# A nanobody against fucolectin-1-like

A tyrosine marks this site on fucolectin-1-like, from the limpet Patella vulgata: it accepts the attentions of two loops of the starting nanobody, while another runs along a neighboring strand. Every structure and binding outcome here is a computed prediction, and nothing has been measured.

Target sequence: DPWWQVDLQNTYNITSVTISNRVDDKQDVGHRLSDTSIIVYETTPSPSTAFTVCKFIPGIFGCTIRTFECDGVAIGRWVRITKPTDVLTLCEVEVRGTMI

Starting nanobody: QVQLQESGGGLVQAGGSLRLSCAASERTDRINIMGWFRQGPGKEREFAAAIKRLRDSTYYADSVKGRFTISRDNDKNTVYLQMNSLKPDDTAVYYCAADLEVSTGRNVGEERYDYWGQGTQVTVSS

Computed backbone of the complex, before any changes:
């Protein structure tokens, strides 16, 4: 599964993730998010590392800016955006979180 | 609640240097971004520089790049703005600002910051 990831270098309560495309993006299909998960890890990510789902994004997300608020408490240090198949292509990702 | 106290302002000749300090009541390694803004006579407050905790990333307005350097001393809970090659146009009240929320984006604008100091006057004479 393709993924994007960031290490926040400390543990936070993750509140939202904003995913954006640049205005000059010409390939709408190549930037679609389909059944994408935003997940949060407290410890170093690996295939066996436990995680919390911040948000599951069903369907297609085109050339736009969208902010996804986590559905519940998502405490962690690493935030990953992943999807089950195909190529993951993101323009910019902003993760926001509060101090515990 | 984070309290910020600026110091180091004053009168300086054009071409001179000055170092501003911003002391924080919270540990600076727990503050995710600190920045400096300035407001010149008759002007709106504008961004000058910022430093993020993540990777110590620094950001500068085009008008100060190469002349100003922002840095952080976590032992003293203080952020500094080293201002070199000062010009009369740098005359302003300089405000320290901070935010505790982590953000991986590139937004360093005024709306990002929840905590502000009282400001320190910098006057650059010709």
């Amino acid at each position: 599964d393709p993924w994007w990831q960031v290490d926040l270098q400390n543990t936070y309560n993750i509140t939202s993730v904003t995913i954006s495309n640049r205005v000059d993006d010409k390939q709408d299909v190549g930037h679609r998010l389909s059944d994408t998960s935003i997940i949060v890890y407290e410890t170093t990510p690996s295939p066996s590392t436990a995680f919390t789902v911040c948000k599951f994004i069903p369907g297609i997300f085109g050339c736009t800016i969208r902010t996804f608020e986590c559905d519940g408490v998502a405490i962690g240090r690493w935030v990953r955006i992943t999807k089950p198949t195909d190529v993951l292509t993101l323009c910019e990702v902003e993760v926001r979180g509060t101090m515990i | 609640q984070v309290q910020l106290q600026e110091s180091g302002g004053g009168l300086v000749q054009a071409g001179g240097s000055l170092r501003l300090s911003c002391a924080a009541s919270e540990r600076t390694d727990r503050i995710n971004i600190m920045g400096w803004f300035r407001q010149g006579p008759g002007k709106e407050r504008e961004f000058a520089a910022a430093i993020k905790r993540l990777r110590d990333s620094t950001y500068y307005a085009d008008s100060v790049k190469g002349r100003f350097t922002i840095s952080r001393d976590n032992d003293k809970n203080t952020v500094y703005l080293q201002m070199n090659s000062l010009k009369p146009d740098d005359t302003a009240v300089y405000y320290c600002a901070a935010d505790l929320e982590v953000s991986t984006g590139r937004n360093v604008g005024e709306e990002r910051y929840d905590y502000w100091g009282q400001g320190t006057q910098v006057t650059v004479s010709s």

Residues are numbered sequentially along each chain, without an antibody numbering scheme. Substitutions always belong to the binder, and target residues are identified as such. Each step is compared with the parent sequence, the best design so far.

## CDR3 and the target's strand

Is the G105->P variant predicted to bind worse than the parent sequence? Yes, far worse. G105, in CDR3, only grazes target E94, yet with proline the model cannot place the binder reliably. Proline restricts the backbone, which may not suit the loop in this particular sequence.

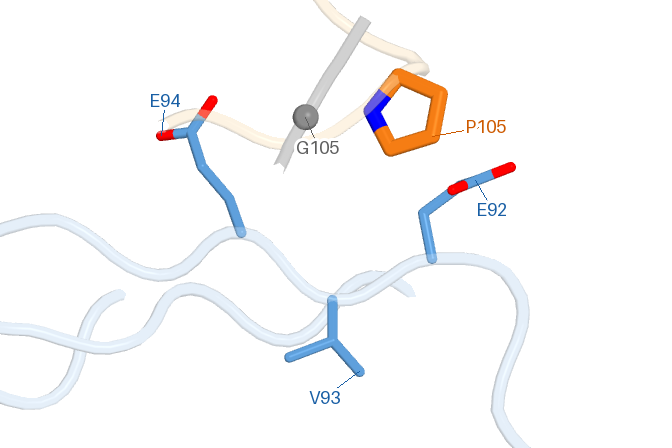
G105->P beside target E92, V93 and E94, with the old side chain gray, the new one orange and target residues blue. The close-ups each come from a single predicted structure, whose polar contacts are dashed; only those that persist from model to model count as bonds in the text.

If you tried R55->S, L100->I and G105->S together, what would you anticipate? A predicted decline, with no dependable complex. R55 in CDR2 and G105 merely brush the target, while L100 in CDR3 rests against target M99. Isoleucine branches nearer the backbone and might spoil that fit, but the substitutions cannot be judged separately.

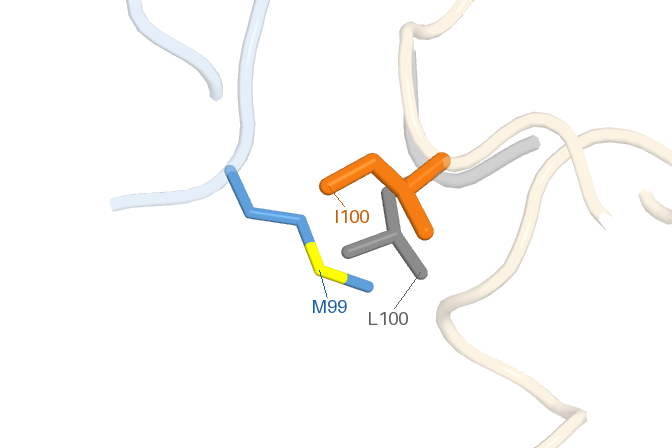
L100->I beside target M99.

Does T104->I belong with the stronger, weaker or unchanged binders? The weaker ones, by prediction. In CDR3, the T104 side chain hydrogen-bonds to the backbone of target V93 and V95, and its own backbone pairs with V95. Isoleucine keeps the branching but lacks the hydroxyl, which probably explains why no convincing binding mode remains.

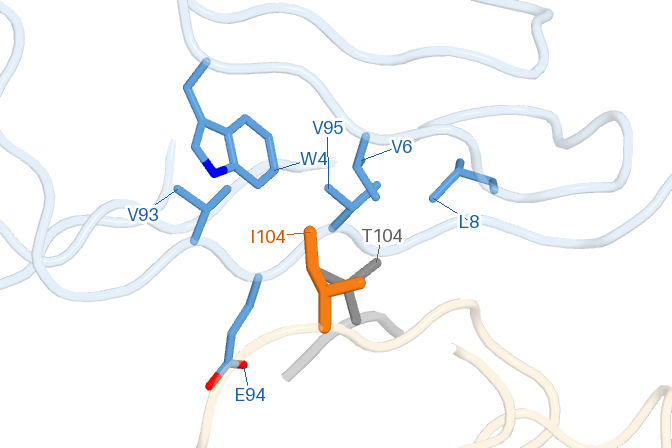
T104->I among target W4, V6, L8, V93, E94 and V95.

Is it true that R55->Y, S103->I and R106->F would leave binding unaffected? No, predicted binding rises. In CDR3, S103 hydrogen-bonds to target E94; I103 instead nestles against target L8, Y12, V95, R96 and G97 and pairs its backbone with V95. A largely nonpolar patch plausibly suits a hydrophobic side chain.

Both arginines make only glancing contact, whereas Y55 lies against target Q9 and hydrogen-bonds to the target's D7 backbone, and the F106 backbone bonds to target E92. The credit is shared, and all three substitutions enter the parent sequence.

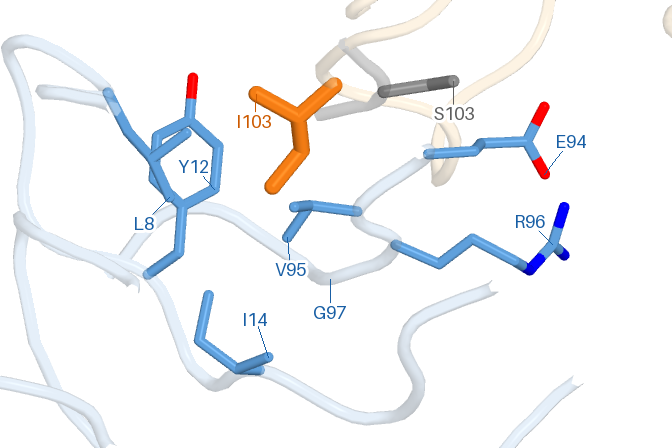
S103->I among target L8, Y12, I14, E94, V95, R96 and G97.

Is it correct that R112->K outperforms the parent sequence? No, predicted performance is on par. R112, in CDR3, now leans on target E94 and forms a salt bridge with it. Lysine loses both interactions and stays near the like charge of target R96, so the bridge appears dispensable. R112 is retained.

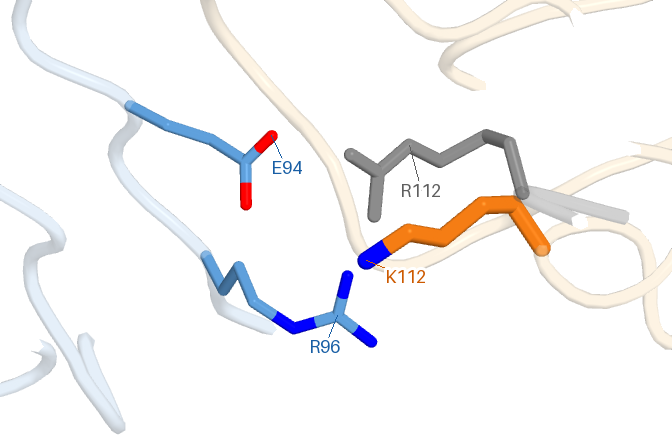
R112->K beside target E94 and R96.

## CDR2 and the patch around target L8

Should a variant with R53->D, Y55->F, I103->Y and R112->K keep, gain or lose binding? It is predicted to lose heavily, with no reliable placement. R53, in CDR2, hydrogen-bonds to target N10 and touches target M99; aspartate is shorter and opposite in charge. Phenylalanine lacks the hydroxyl of Y55, and tyrosine may crowd the patch that I103 fills. Only R112->K has been tested alone, and its neutrality points toward the others.

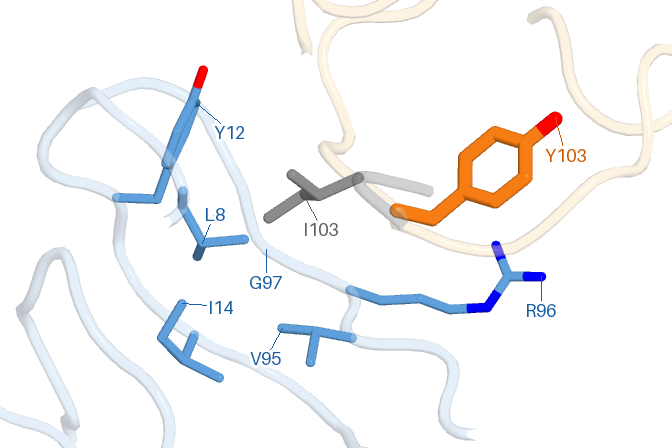
I103->Y among target L8, Y12, I14, V95, R96 and G97.

Is the variant with I103->V, G105->D and R112->K expected to bind worse? Yes, and its position on the target becomes uncertain. Valine may underfill the I103 patch, while aspartate puts a negative charge near target E92 and E94. Either could be responsible.

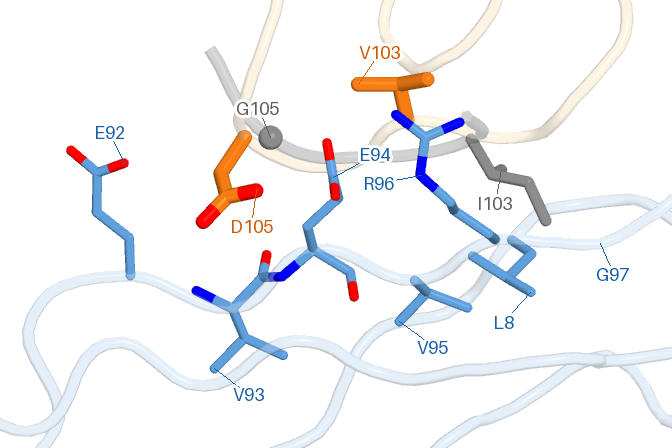
I103->V and G105->D near target L8 and the stretch from E92 to G97.

What would you anticipate from R53->K, L54->Q, I103->F and R112->K? A steep predicted decline, leaving no trustworthy complex. L54, in CDR2, sits against target L8 and Q9, and glutamine makes that contact more polar. Phenylalanine may be too bulky at 103, and lysine may not reproduce the hydrogen bond of R53. The cause is unresolved.

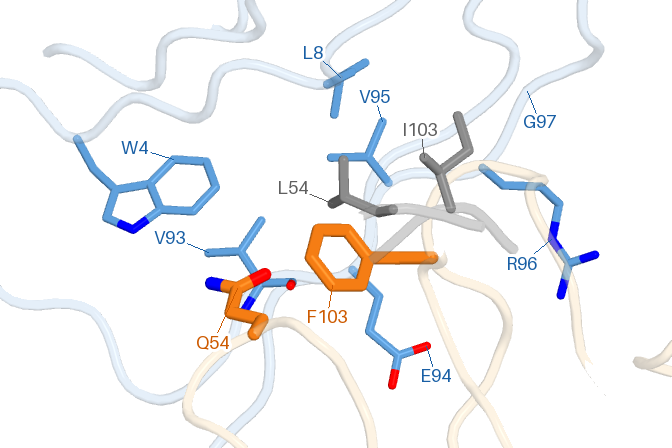
I103->F and L54->Q with target W4, L8 and the stretch from V93 to G97.

Would you sort N32->Y, R53->I and Y55->F as stronger, weaker or unchanged? Much weaker in the model, which finds no settled arrangement. In the parent sequence, N32 of CDR1 hydrogen-bonds to the backbone of target G97, R53 to target N10, and Y55 to the backbone of target D7. Each substitution removes or displaces a polar group, so the losses may add up.

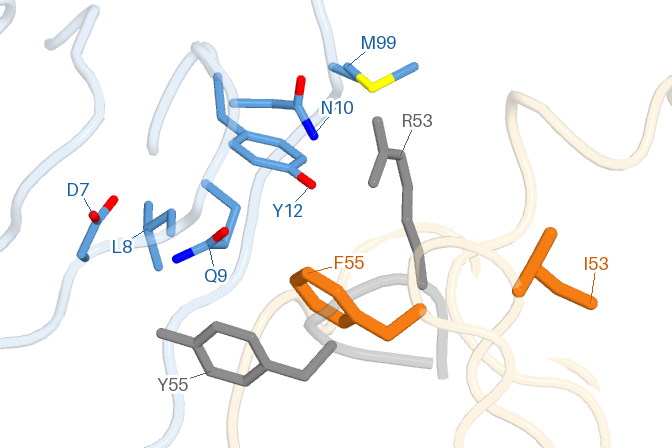
R53->I and Y55->F near target D7, L8, Q9, N10, Y12 and M99.

## Around target E94, R96 and Y12

Would V102->L leave binding unaffected? No, it is predicted to rise. V102, in CDR3, touches target E94 and R96, while leucine touches only E94. Meanwhile the salt bridge to target R96 passes from binder E101 to binder D99, and E101 settles against target G97. The longer side chain may let the loop seat better, though its own contacts do not explain the gain. L102 joins the parent sequence.

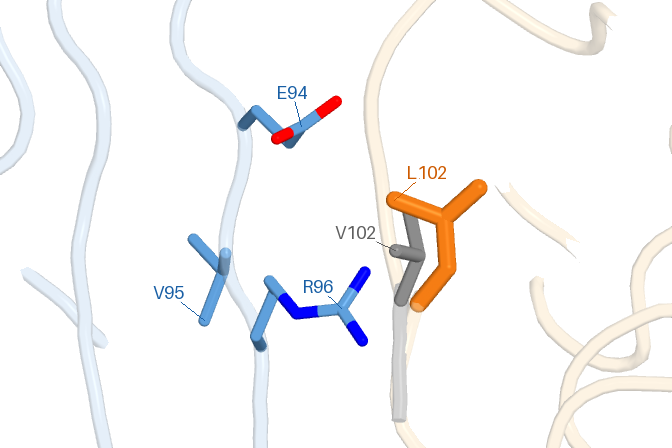
V102->L beside target E94, V95 and R96.

Do N32->R, R53->N, L54->R and G105->R together outperform the parent sequence? No, they are predicted to underperform badly, with no credible docking. N32 now hydrogen-bonds to target Y12, R53 rests on target M99, and L54 covers target L8 and Q9. Long, charged arginines may fit poorly where smaller residues sit, and asparagine may fall short of M99.

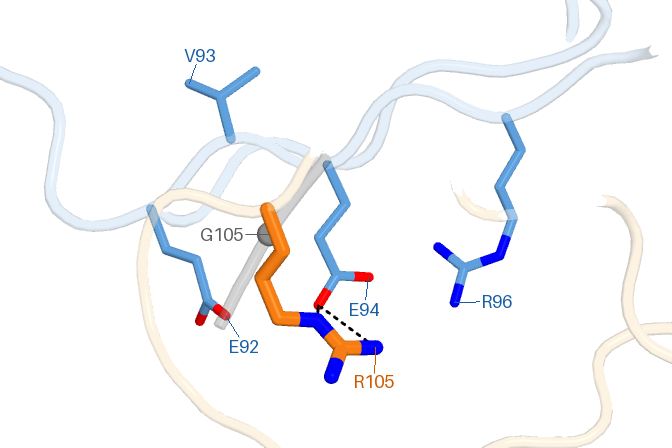
G105->R near target E92, V93, E94 and R96.

Is a variant with N32->H, L54->I and F106->Y likely to keep, gain or lose binding? A large loss is predicted, and the binder has no clear placement. Histidine could disturb the bond to target Y12, isoleucine reshapes the contact with target L8, and tyrosine adds a hydroxyl to the ring lying on target E92. The old contacts do not explain so large an effect from such modest changes.

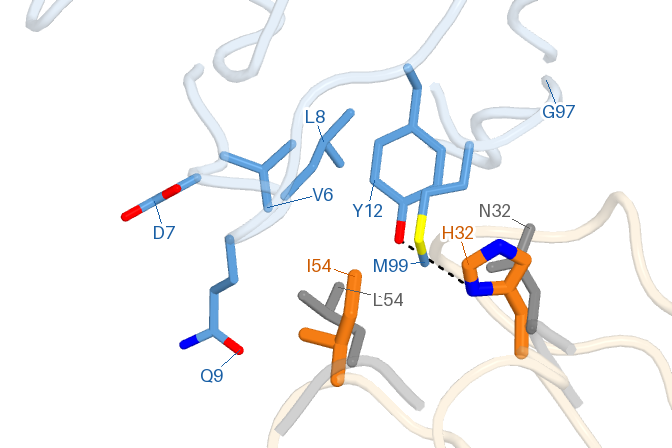
N32->H and L54->I near target V6, D7, L8, Q9, Y12, G97 and M99.

Is the variant with E101->Y, L102->E, I103->L and F106->N predicted to be worse? Yes, far worse, without a dependable binding mode. These substitutions rewrite much of the CDR3 contact surface. E101 lies along target R96, G97 and T98 and pairs with the G97 backbone, an arrangement tyrosine might upset. Glutamate at 102 may repel target E94, leucine changes the shape at 103, and asparagine removes the ring at 106.

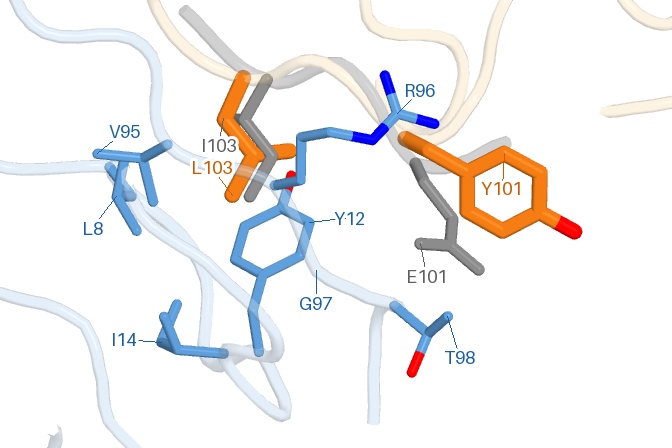
I103->L and E101->Y among target L8, Y12, I14, V95, R96, G97 and T98.

## CDR1 and the margins of the site

If you tried M34->V, what would you anticipate? A predicted decline. Neither residue at this CDR1 position makes lasting contact with the target, so the interface offers no explanation. Methionine may help support the binder's loops from within.

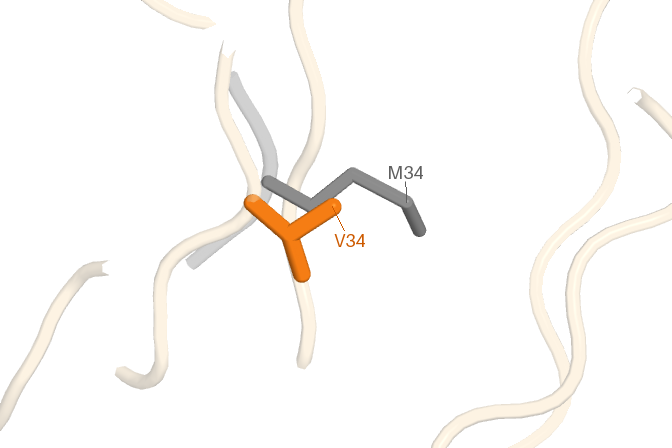
M34->V, with no target residue close enough to be drawn.

Where do R30->D, L54->I, I103->S and T104->I fall: stronger, weaker or unchanged? Far weaker by prediction, with the complex left undefined. Aspartate replaces a CDR1 arginine that hydrogen-bonds to the backbone of target M99, and the L54 contact changes shape. Serine gives up the hydrophobic bulk at 103, and T104->I removes the hydroxyl, a substitution already unfavorable alone in the starting design.

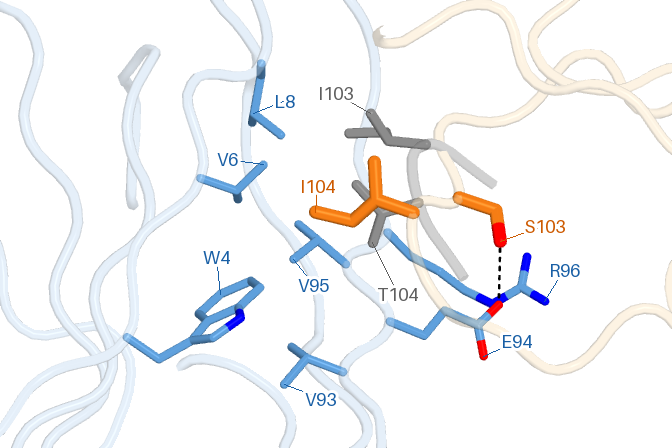
T104->I and I103->S among target W4, V6, L8, V93, E94, V95 and R96.

Is it true that R30->H, L54->I and G105->L would leave binding unaffected? No, predicted binding drops sharply and no firm placement emerges. Histidine may not reach target M99, and leucine adds bulk where glycine skims target E92 and V93. Every variant carrying L54->I has fared badly, which casts suspicion on it, but it never appears alone.

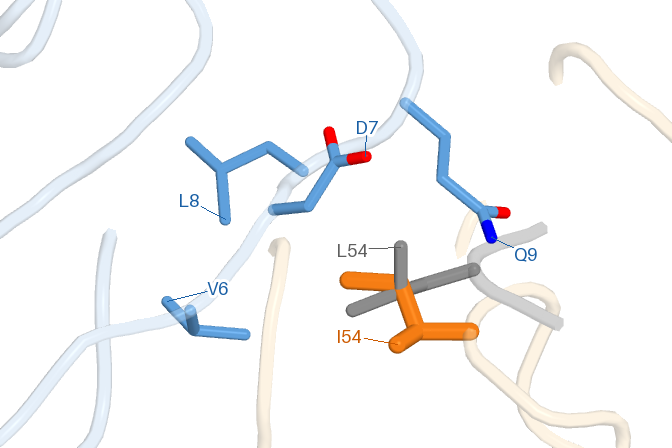
L54->I beside target V6, D7, L8 and Q9.

Is it correct that R30->G, I33->L, D99->N and G105->P outperform the parent sequence? Correct, according to the prediction. G30 gives up the bond to target M99, N99 gives up the salt bridge with target R96, and position 33 in CDR1 stays clear of the target. P105 only grazes target E94. Elsewhere, F106 gains contact with target T18 and S20, and L102 reaches target R96, although N32 loses its bond to target Y12.

Proline at 105 is harmful in the starting design yet tolerated here, perhaps because the remodelled loop now favors a shape it can adopt. No single substitution can claim the gain, and all are kept.

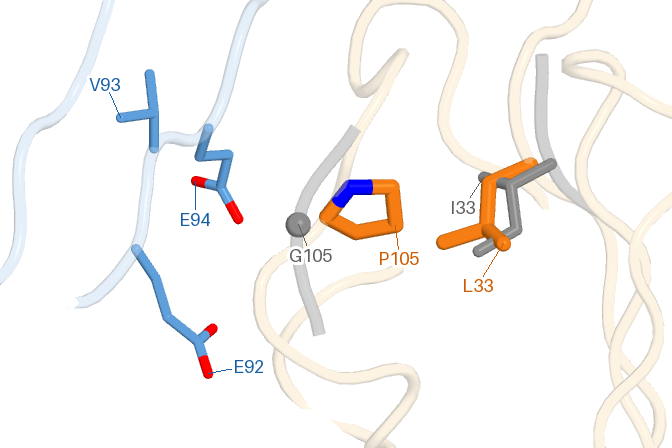
G105->P and I33->L, shown with target E92, V93 and E94.

## What the target wants

That variant is the overall best, with a confidently modelled interface and far better predicted binding than the start.

Final nanobody: QVQLQESGGGLVQAGGSLRLSCAASERTDGINLMGWFRQGPGKEREFAAAIKRLYDSTYYADSVKGRFTISRDNDKNTVYLQMNSLKPDDTAVYYCAANLELITPFNVGEERYDYWGQGTQVTVSS

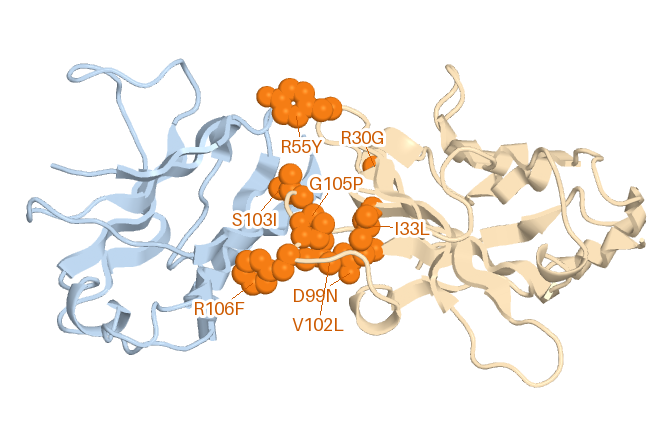
The whole final complex, with the target pale blue, the binder pale orange and side chains that differ from the start as orange spheres.

The predictions favor a CDR3 that pairs with the target's strand from V93 to G97, through the backbones of binder E101, I103 and T104. They favor a small hydroxyl-bearing residue at 104 and leucine over valine at 102, the preferences best supported by single substitutions at the interface. Grouped substitutions suggest isoleucine at 103 for the patch around target L8, Y12 and V95, and phenylalanine at 106 across target T18, S20 and E92.

Around that core, the favored design keeps a small polar N32 bonded to target G97, a long R53 against target M99, and hydrophobic L54 and aromatic Y55 by target L8 and Q9. The salt bridges from binder positions 99 and 112 appear dispensable.

The predictions argue against T104->I and M34->V and, less certainly, against resizing 103, replacing L54 or bringing acidic side chains near target E94. Proline at 105 is favored only in the company of the other final substitutions.